# Design review: a nanobody against PilZ

A histidine on one strand of the target meets both aromatic and polar side chains of the starting nanobody, offering them a ring to lean on and nitrogens for hydrogen bonds. The target is the pilus assembly protein PilZ from Xanthomonadales.

Target sequence: MEHRRSKRRSVENAIPVINTMTGQVLGQVGNLSVDGLMLIANKPVKSNALYQLSFHIEDSRGLPVAIEMGCHEQWSEVAQTGQFWAGFRIIDIAARDLDLLAAWVDNEG

Starting nanobody: QVQLQESGGGLVQAGGSLRLSCAVSGITVSNYVLYWYRQAPGKQRELVAIIAGDGYIQYADSAKGRFTISRDNTKNTVYLQMDNLKPEDTAVYYCNAHRRGGDYWGQGTQVTVSS

Predicted structure:
Amino acid sequence: MEHRRSKRRSVENAIPVINTMTGQVLGQVGNLSVDGLMLIANKPVKSNALYQLSFHIEDSRGLPVAIEMGCHEQWSEVAQTGQFWAGFRIIDIAARDLDLLAAWVDNEG
Amino acid sequence: QVQLQESGGGLVQAGGSLRLSCAVSGITVSNYVLYWYRQAPGKQRELVAIIAGDGYIQYADSAKGRFTISRDNTKNTVYLQMDNLKPEDTAVYYCNAHRRGGDYWGQGTQVTVSS
């Protein structure tokens, strides 16, 4: 069980997560908070590494908007399905993107 | 300047097919992650399909087995082939190209599926 300092929202529809340095899709969001991200990854994630990540979340009008963040890998494991789970701490995020993320987390659907 | 222009929408009977195109200028599609989204009246805009620059493809559950995303790099164009269409597929379909520092949207094309 990962340590959390804030509310987490689980994802009902797929939200693909992009490594913005490579343009590759790393996987999809498992859950998300204002300071953390759980990724359901397509490949193993490098332990203790830094990633520049981006994905779309819905704004108050239900329209997808891109947010970008710097993330630090905290833990990884292999699920029984063969998928790779990874937990990240969000260490860098612009004020606008953080406001969008906070609103999205609070607006549980 | 970057421009995405969707086309190929229209009125079709249930069970029919349509092919949507997204013609892109101002960026090279193979350098971006390309998305199809759709938005039905009164609903949030939802992901339909994605194709990454390296060829990785993923579909929403509602699209699997019926829709096919593809890309033609020589024409700088992304396609969505939609087969076995249902009334619940009625929506405006939007193309999106996304990469660090760039998130570009088309204006959408209407798809209407009659029963």
């Amino acid at each position: 069980m990962e340590h959390r300092r804030s509310k987490r929202r689980s994802v009902e529809n797929a939200i693909p997560v992009i490594n913005t340095m490579t343009g590759q899709v790393l996987g999809q969001v498992g859950n998300l908070s204002v300071d953390g991200l759980m990724l359901i990854a397509n490949k193993p994630v490098k332990s203790n590494a830094l990633y520049q990540l981006s994905f779309h979340i819905e704004d108050s009008r239900g329209l997808p908007v891109a947010i970008e963040m710097g993330c630090h890998e905290q833990w990884s494991e292999v699920a029984q399905t063969g998928q790779f789970w990874a937990g990240f701490r969000i260490i860098d995020i612009a004020a606008r993107d953080l406001d969008l993320l906070a609103a999205w987390v609070d607006n549980e659907g | 300047q970057v421009q995405l222009q969707e086309s190929g929408g229209g009125l079709v009977q249930a069970g029919g097919s349509l092919r949507l195109s997204c013609a892109v200028s101002g960026i090279t599609v193979s350098n971006y992650v390309l998305y199809w989204y759709r938005q039905a009246p009164g609903k949030q805009r939802e992901l339909v399909a994605i194709i990454a620059g390296d060829g990785y493809i993923q579909y929403a559950d509602s699209a699997k087995g019926r829709f096919t995303i593809s890309r033609d790099n020589t024409k700088n164009t992304v396609y969505l082939q939609m087969d076995n269409l249902k009334p619940e597929d009625t929506a405006v379909y939007y193309c999106n190209a996304h990469r660090r520092g760039g998130d570009y949207w088309g204006q959408g094309t209407q798809v209407t599926v009659s029963s």

All structures and outcomes here are computed, not measured, with each effect inferred by comparing predicted interfaces. Numbering runs sequentially along each chain and follows no antibody scheme.

The histidine is target His56. Binder Tyr35 and His98 rest against it, while binder Tyr37 and Asp103 hydrogen-bond to it. Nearby, target Pro16, Ile18 and Val25 present a nonpolar surface to CDR1 and CDR2.

## Binder position 35 and the central strands

Relative to the starting design, Y35I + R100Y makes the predicted interaction much weaker. Binder Tyr35 lies against target His56 and binder Arg100 against target Thr20, but the mutant cannot be placed reliably, so neither replacement can be singled out.

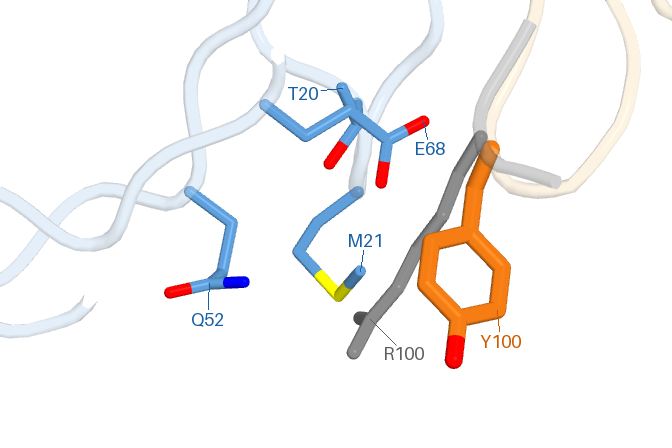
R100Y near target Thr20, Met21, Gln52 and Glu68, with the old side chain gray, the new one orange and target residues blue. Throughout, dashed lines are the polar contacts of just the one model drawn; only those that persist from model to model count as bonds in the text.

As far as modelled binding goes, Y35H + H98R + R99L is strongly detrimental. It changes both binder rings resting on target His56, including His98, which also hydrogen-bonds to target Ser54. Disturbing that cluster is a plausible cause, though no dependable complex emerges.

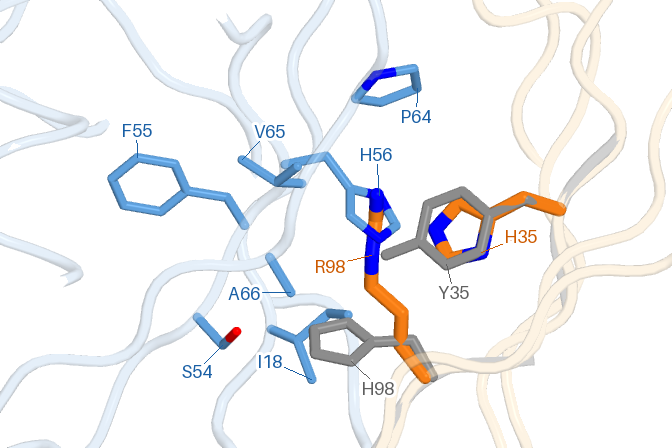
H98R and Y35H laid onto the earlier design's pose, near target Ile18, Ser54, His56 and Ala66.

When Y35A + D54P + R99D is introduced, predicted binding declines sharply. Alanine removes the ring beside target His56, proline constrains CDR2, and aspartate puts negative charge near target Glu68. Any of these could hurt, and the binding geometry is uncertain.

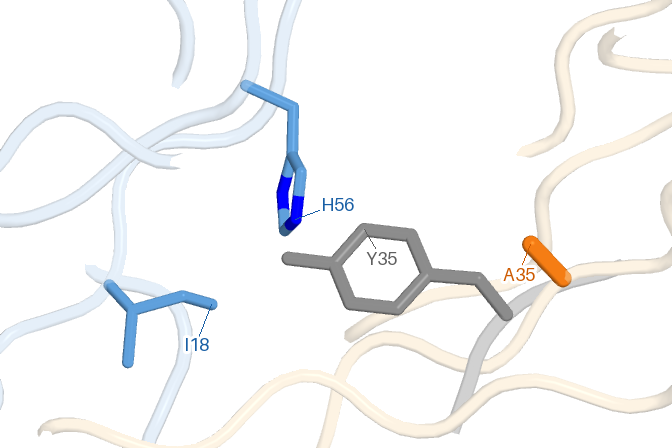
Y35A beside target Ile18 and His56.

By the model's reckoning, Y35F + Y56D is a stronger binder than the starting design, and it becomes the current lead. Without its hydroxyl, the binder's ring at 35 trades target His56 for Pro16 and Ile18, suitably nonpolar partners. Binder Asp56 gives up the tyrosine's contacts with target Val25 and Asn42, while binder Ile50 and Gln58 now reach Val25. Each replacement's share is unresolved.

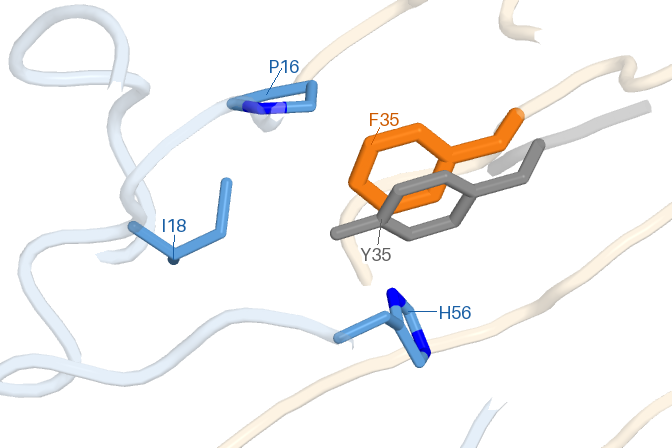
Y35F beside target Pro16, Ile18 and His56.

## CDR2, CDR3 and the center between them

For G53V, computed binding is stronger than that of the current lead, and the replacement is carried forward. Binder Gly53 only grazes target Gly23, whereas valine sits against it and forms a backbone-to-backbone hydrogen bond. Valine favors an extended backbone and may steady this pairing. Binder Asp54 also settles against target Gln24, and binder Phe35 against target His56.

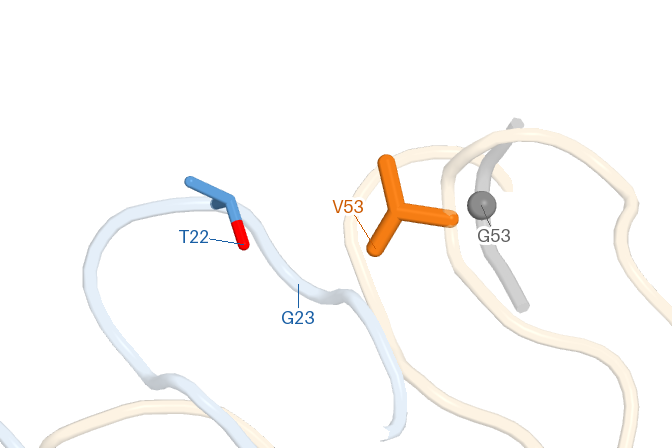
G53V beside target Thr22 and Gly23.

All told, Q58E + R100P is predicted to bind more weakly. Binder position 58 still touches target Val25, position 100 still touches target Thr20, and binder Gln44 gains a hydrogen bond to target Asn13. These contacts do not explain the decline.

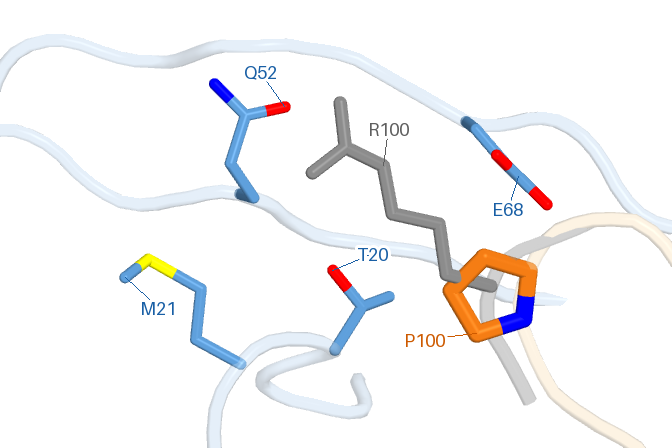
R100P near target Thr20, Met21, Gln52 and Glu68.

Relative to the current lead, F35Y + Q58E makes the modelled interaction neither stronger nor weaker and is not kept. Binder Tyr35 retains target His56 but loses Ile18, and binder Glu58 stays on target Val25. A new hydrogen bond from binder Asp103 to the backbone of target Ala66 may offset the loss.

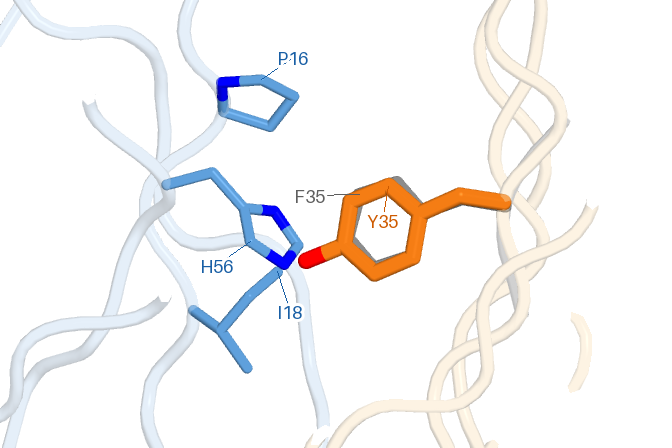
F35Y beside target Pro16, Ile18 and His56.

For predicted binding, F35Q + R99L is neutral, leaving the lead unchanged. Binder Gln35 only brushes the target residues that phenylalanine covers, and binder Tyr37 loses its hydrogen bond to target His56. CDR3 may compensate: Leu99 reaches target Thr20, and Arg100 forms a salt bridge with target Glu68. In this setting, a ring at binder position 35 is dispensable.

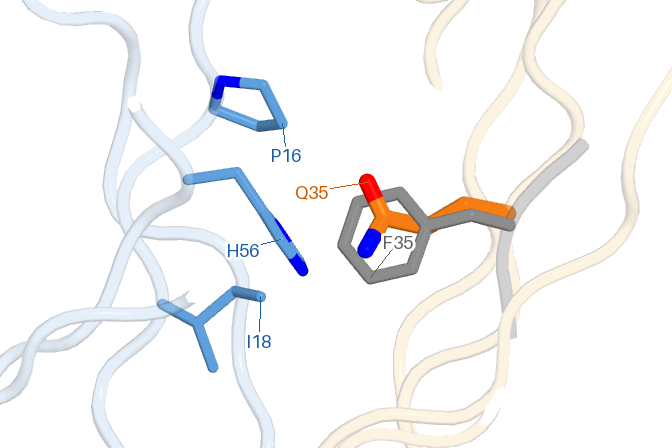
F35Q beside target Pro16, Ile18 and His56.

When R100P alone is introduced into the current lead, computed binding declines, which could account for the earlier result with Q58E + R100P. Contact with target Thr20 persists, so the cost may lie in restricting the CDR3 backbone or removing a positive charge near target Glu68.

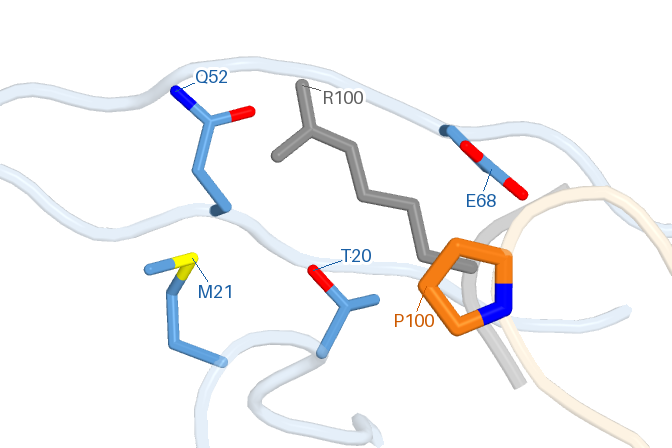
R100P with target Thr20, Met21, Gln52 and Glu68.

## The polar rim

By the model's reckoning, Q58E alone is as good a binder as the current lead, which stays in place. Glutamate has much the same shape as glutamine and keeps the contact with target Val25, so the added charge appears tolerable.

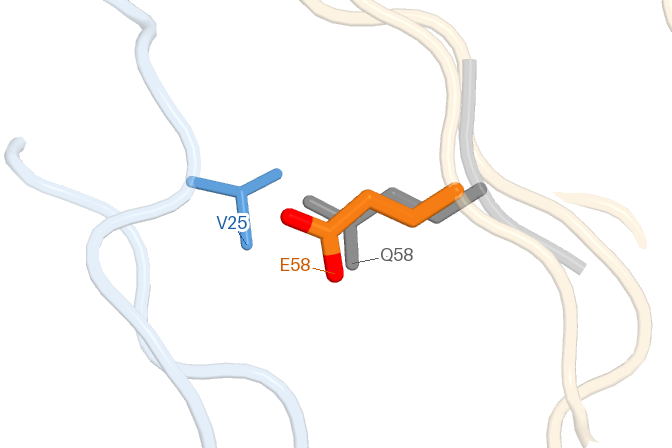
Q58E beside target Val25.

The G101N mutant's predicted binding is on par with that of the current lead, and it is not retained. Binder position 101 hydrogen-bonds to target Glu68 through its backbone, which asparagine can also do. New hydrogen bonds from binder Arg99 to the backbones of target Thr20 and Met21 bring no net gain.

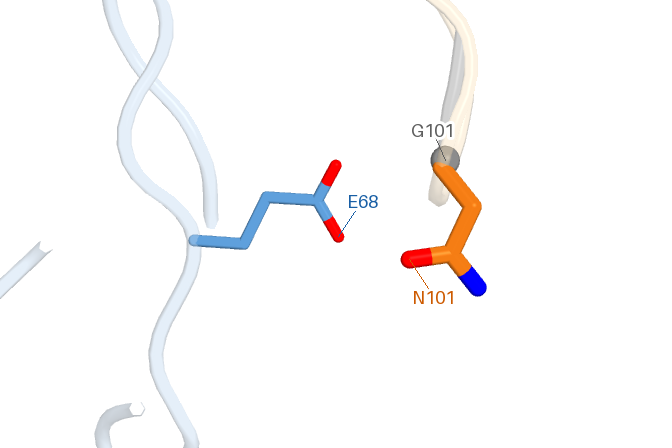
G101N beside target Glu68.

All told, D54Q is expected to bind no differently, and the lead stands. Binder Asp54 rests on and hydrogen-bonds to target Gln24, whereas glutamine only skims target Thr22 and Gln24. That bond seems to matter little, although a new one from binder Gln44 to target Asn13 could mask its loss.

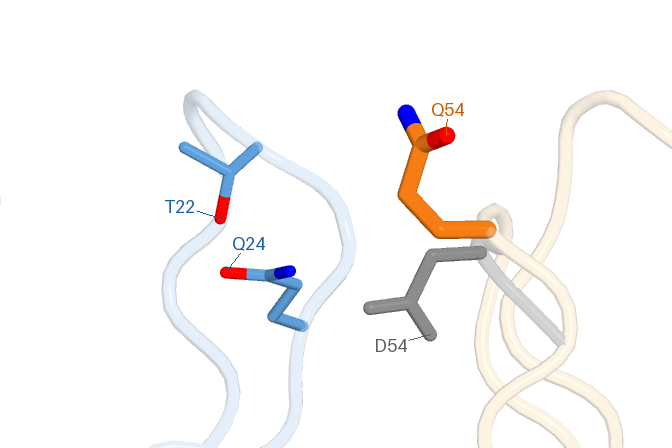
D54Q beside target Thr22 and Gln24.

## Around the CDR1 and CDR2 aromatic positions

Relative to the current lead, F35Y + D56Y + Q58E leaves the predicted interaction about as strong and is not adopted. Binder Tyr56 regains target Val25 and binder Glu58 hydrogen-bonds to target Gln28, while the binder's ring at 35 leaves target Ile18. The gains and losses may cancel.

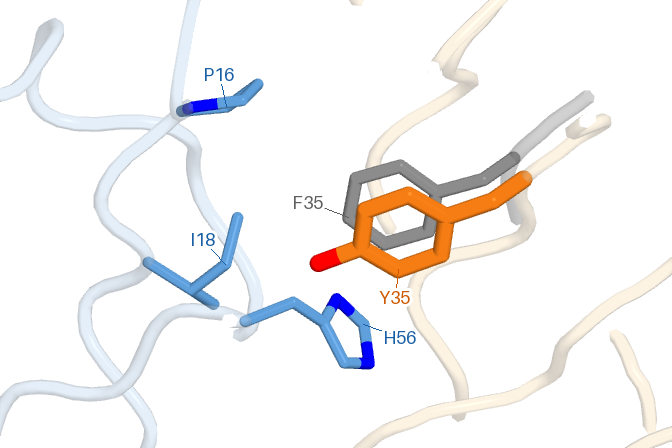
F35Y near target Pro16, Ile18 and His56.

As far as modelled binding goes, Y32S + F35Y + D56Y is beneficial, and this mutant becomes the current lead. Binder Tyr35 and Tyr56 lie against target His56 and Val25 respectively, and binder Arg100 now reaches target Met21. The same tyrosines bring no gain alongside Q58E, which points toward Y32S without isolating it. Neither tyrosine nor serine at binder position 32 holds a stable target contact, so any effect is probably indirect.

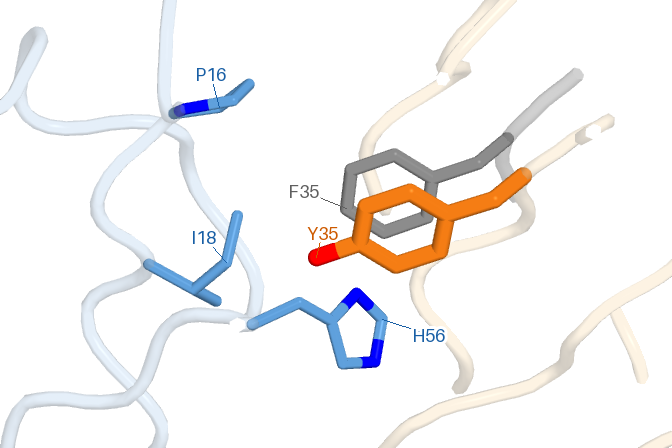
F35Y with target Pro16, Ile18 and His56.

When Y35R + G101D enters the new lead, predicted binding falls steeply, and no reliable arrangement is found. Judging from the lead, arginine would bring charge beside target Ile18 and His56, and aspartate would face the like-charged target Glu68. Either could be responsible.

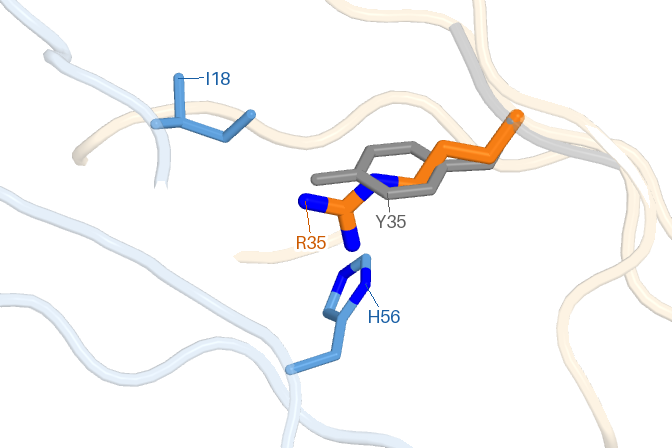
Y35R laid onto the earlier design's pose, beside target Ile18 and His56.

By the model's reckoning, Y56E + D103W is a far weaker binder, with no trustworthy placement. It removes the binder's ring from target Val25 and puts a bulky indole where Asp103 hydrogen-bonds to target His56. Earlier leads tolerate an acid at binder position 56, so D103W is the likelier cause.

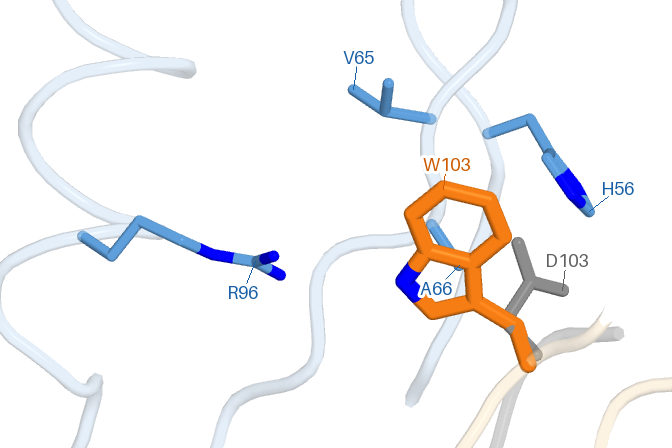
D103W near target His56, Val65, Ala66 and Arg96.

## The CDR2 and CDR3 flanks

For S32Y + Q58E + R100P, computed binding is much weaker than that of the current lead. Binder Pro100 keeps target Thr20 but loses Met21, and binder His98 no longer presses against target Ser54. Binder Glu58 preserves the hydrogen bond to target Gln28, while binder Tyr32 makes no lasting contact. Proline is already unfavorable alone, and reversing Y32S may add to the cost.

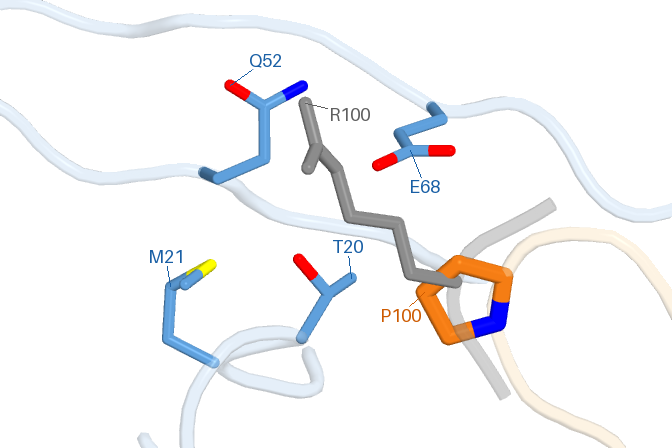
R100P beside target Thr20, Met21, Gln52 and Glu68.

All told, I50F is predicted to bind much more weakly. Phenylalanine keeps isoleucine's contact with target Pro16 and adds Val25, but binder Tyr37 no longer leans on target His56, and binder Gln44 leaves target Gly62. The larger ring may shift the framework away from the target.

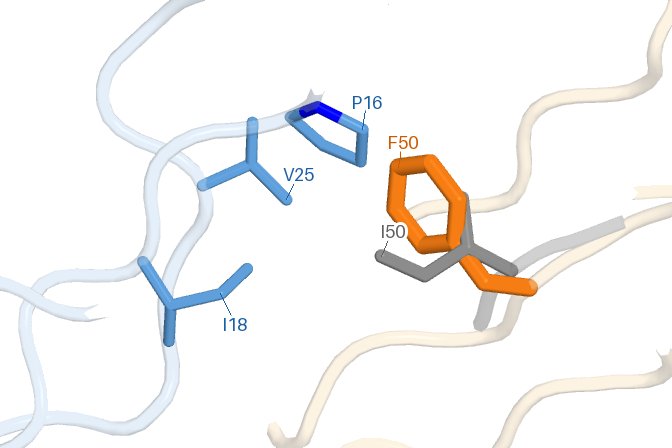
I50F beside target Pro16, Ile18 and Val25.

Relative to the current lead, D54E + Q58L + G102A makes the modelled interaction far weaker. Glutamate lengthens the side chain facing target Gln24, leucine cannot keep the hydrogen bond to target Gln28, and alanine may restrict CDR3 near target Glu68. The complex is too uncertain to separate these possibilities.

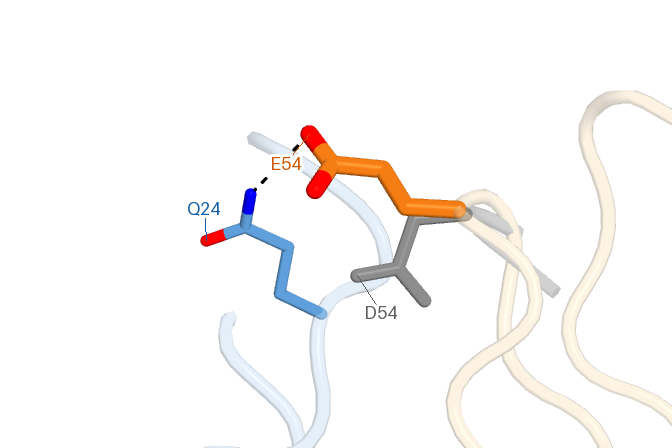
D54E beside target Gln24.

## The whole interface

The best design overall is the lead produced by Y32S + F35Y + D56Y. Because binder positions 35 and 56 return to tyrosine, it differs from the start only by Y32S + G53V. Its interface is confidently modelled, and its predicted binding is far stronger than the start's.

Final sequence: QVQLQESGGGLVQAGGSLRLSCAVSGITVSNSVLYWYRQAPGKQRELVAIIAVDGYIQYADSAKGRFTISRDNTKNTVYLQMDNLKPEDTAVYYCNAHRRGGDYWGQGTQVTVSS

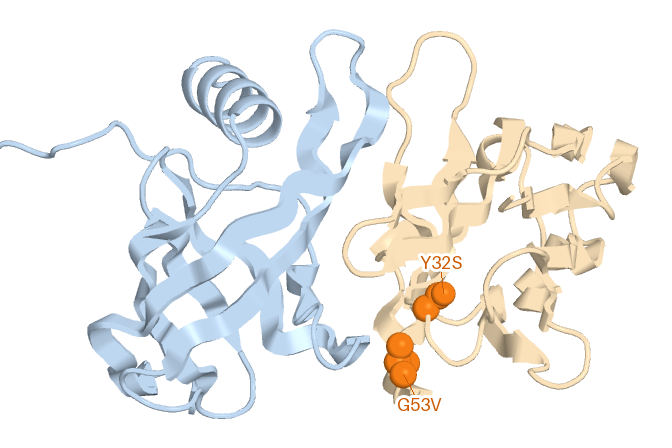
The final complex, with the target pale blue, the binder pale orange and the side chains that differ from the start as orange spheres.

The predictions favor a binder that surrounds target His56 with Tyr35 and the hydrogen-bonding Tyr37 and Asp103, while binder His98 bonds to target Ser54. Phenylalanine also serves at binder position 35, as does glutamine alongside R99L. The target's Pro16 and Ile18 are covered by the binder's aliphatic Val33, Leu47 and Ile50, and target Pro64 by framework Tyr37, Arg45 and Trp105.

On the binder's flanks, the predictions favor Val53 pairing with target Gly23, Arg100 lying along target Thr20 and Met21, and probably serine at 32. Binder positions 54, 58 and 101 accept glutamine, glutamate and asparagine respectively, without predicted gain.

The clearest replacements to avoid are phenylalanine at binder position 50 and proline at 100, each unfavorable alone. Isoleucine, histidine, alanine or arginine at 35, tryptophan at 103, and added acids facing target Glu68 are also suspect, though their poor predictions come only from combined replacements.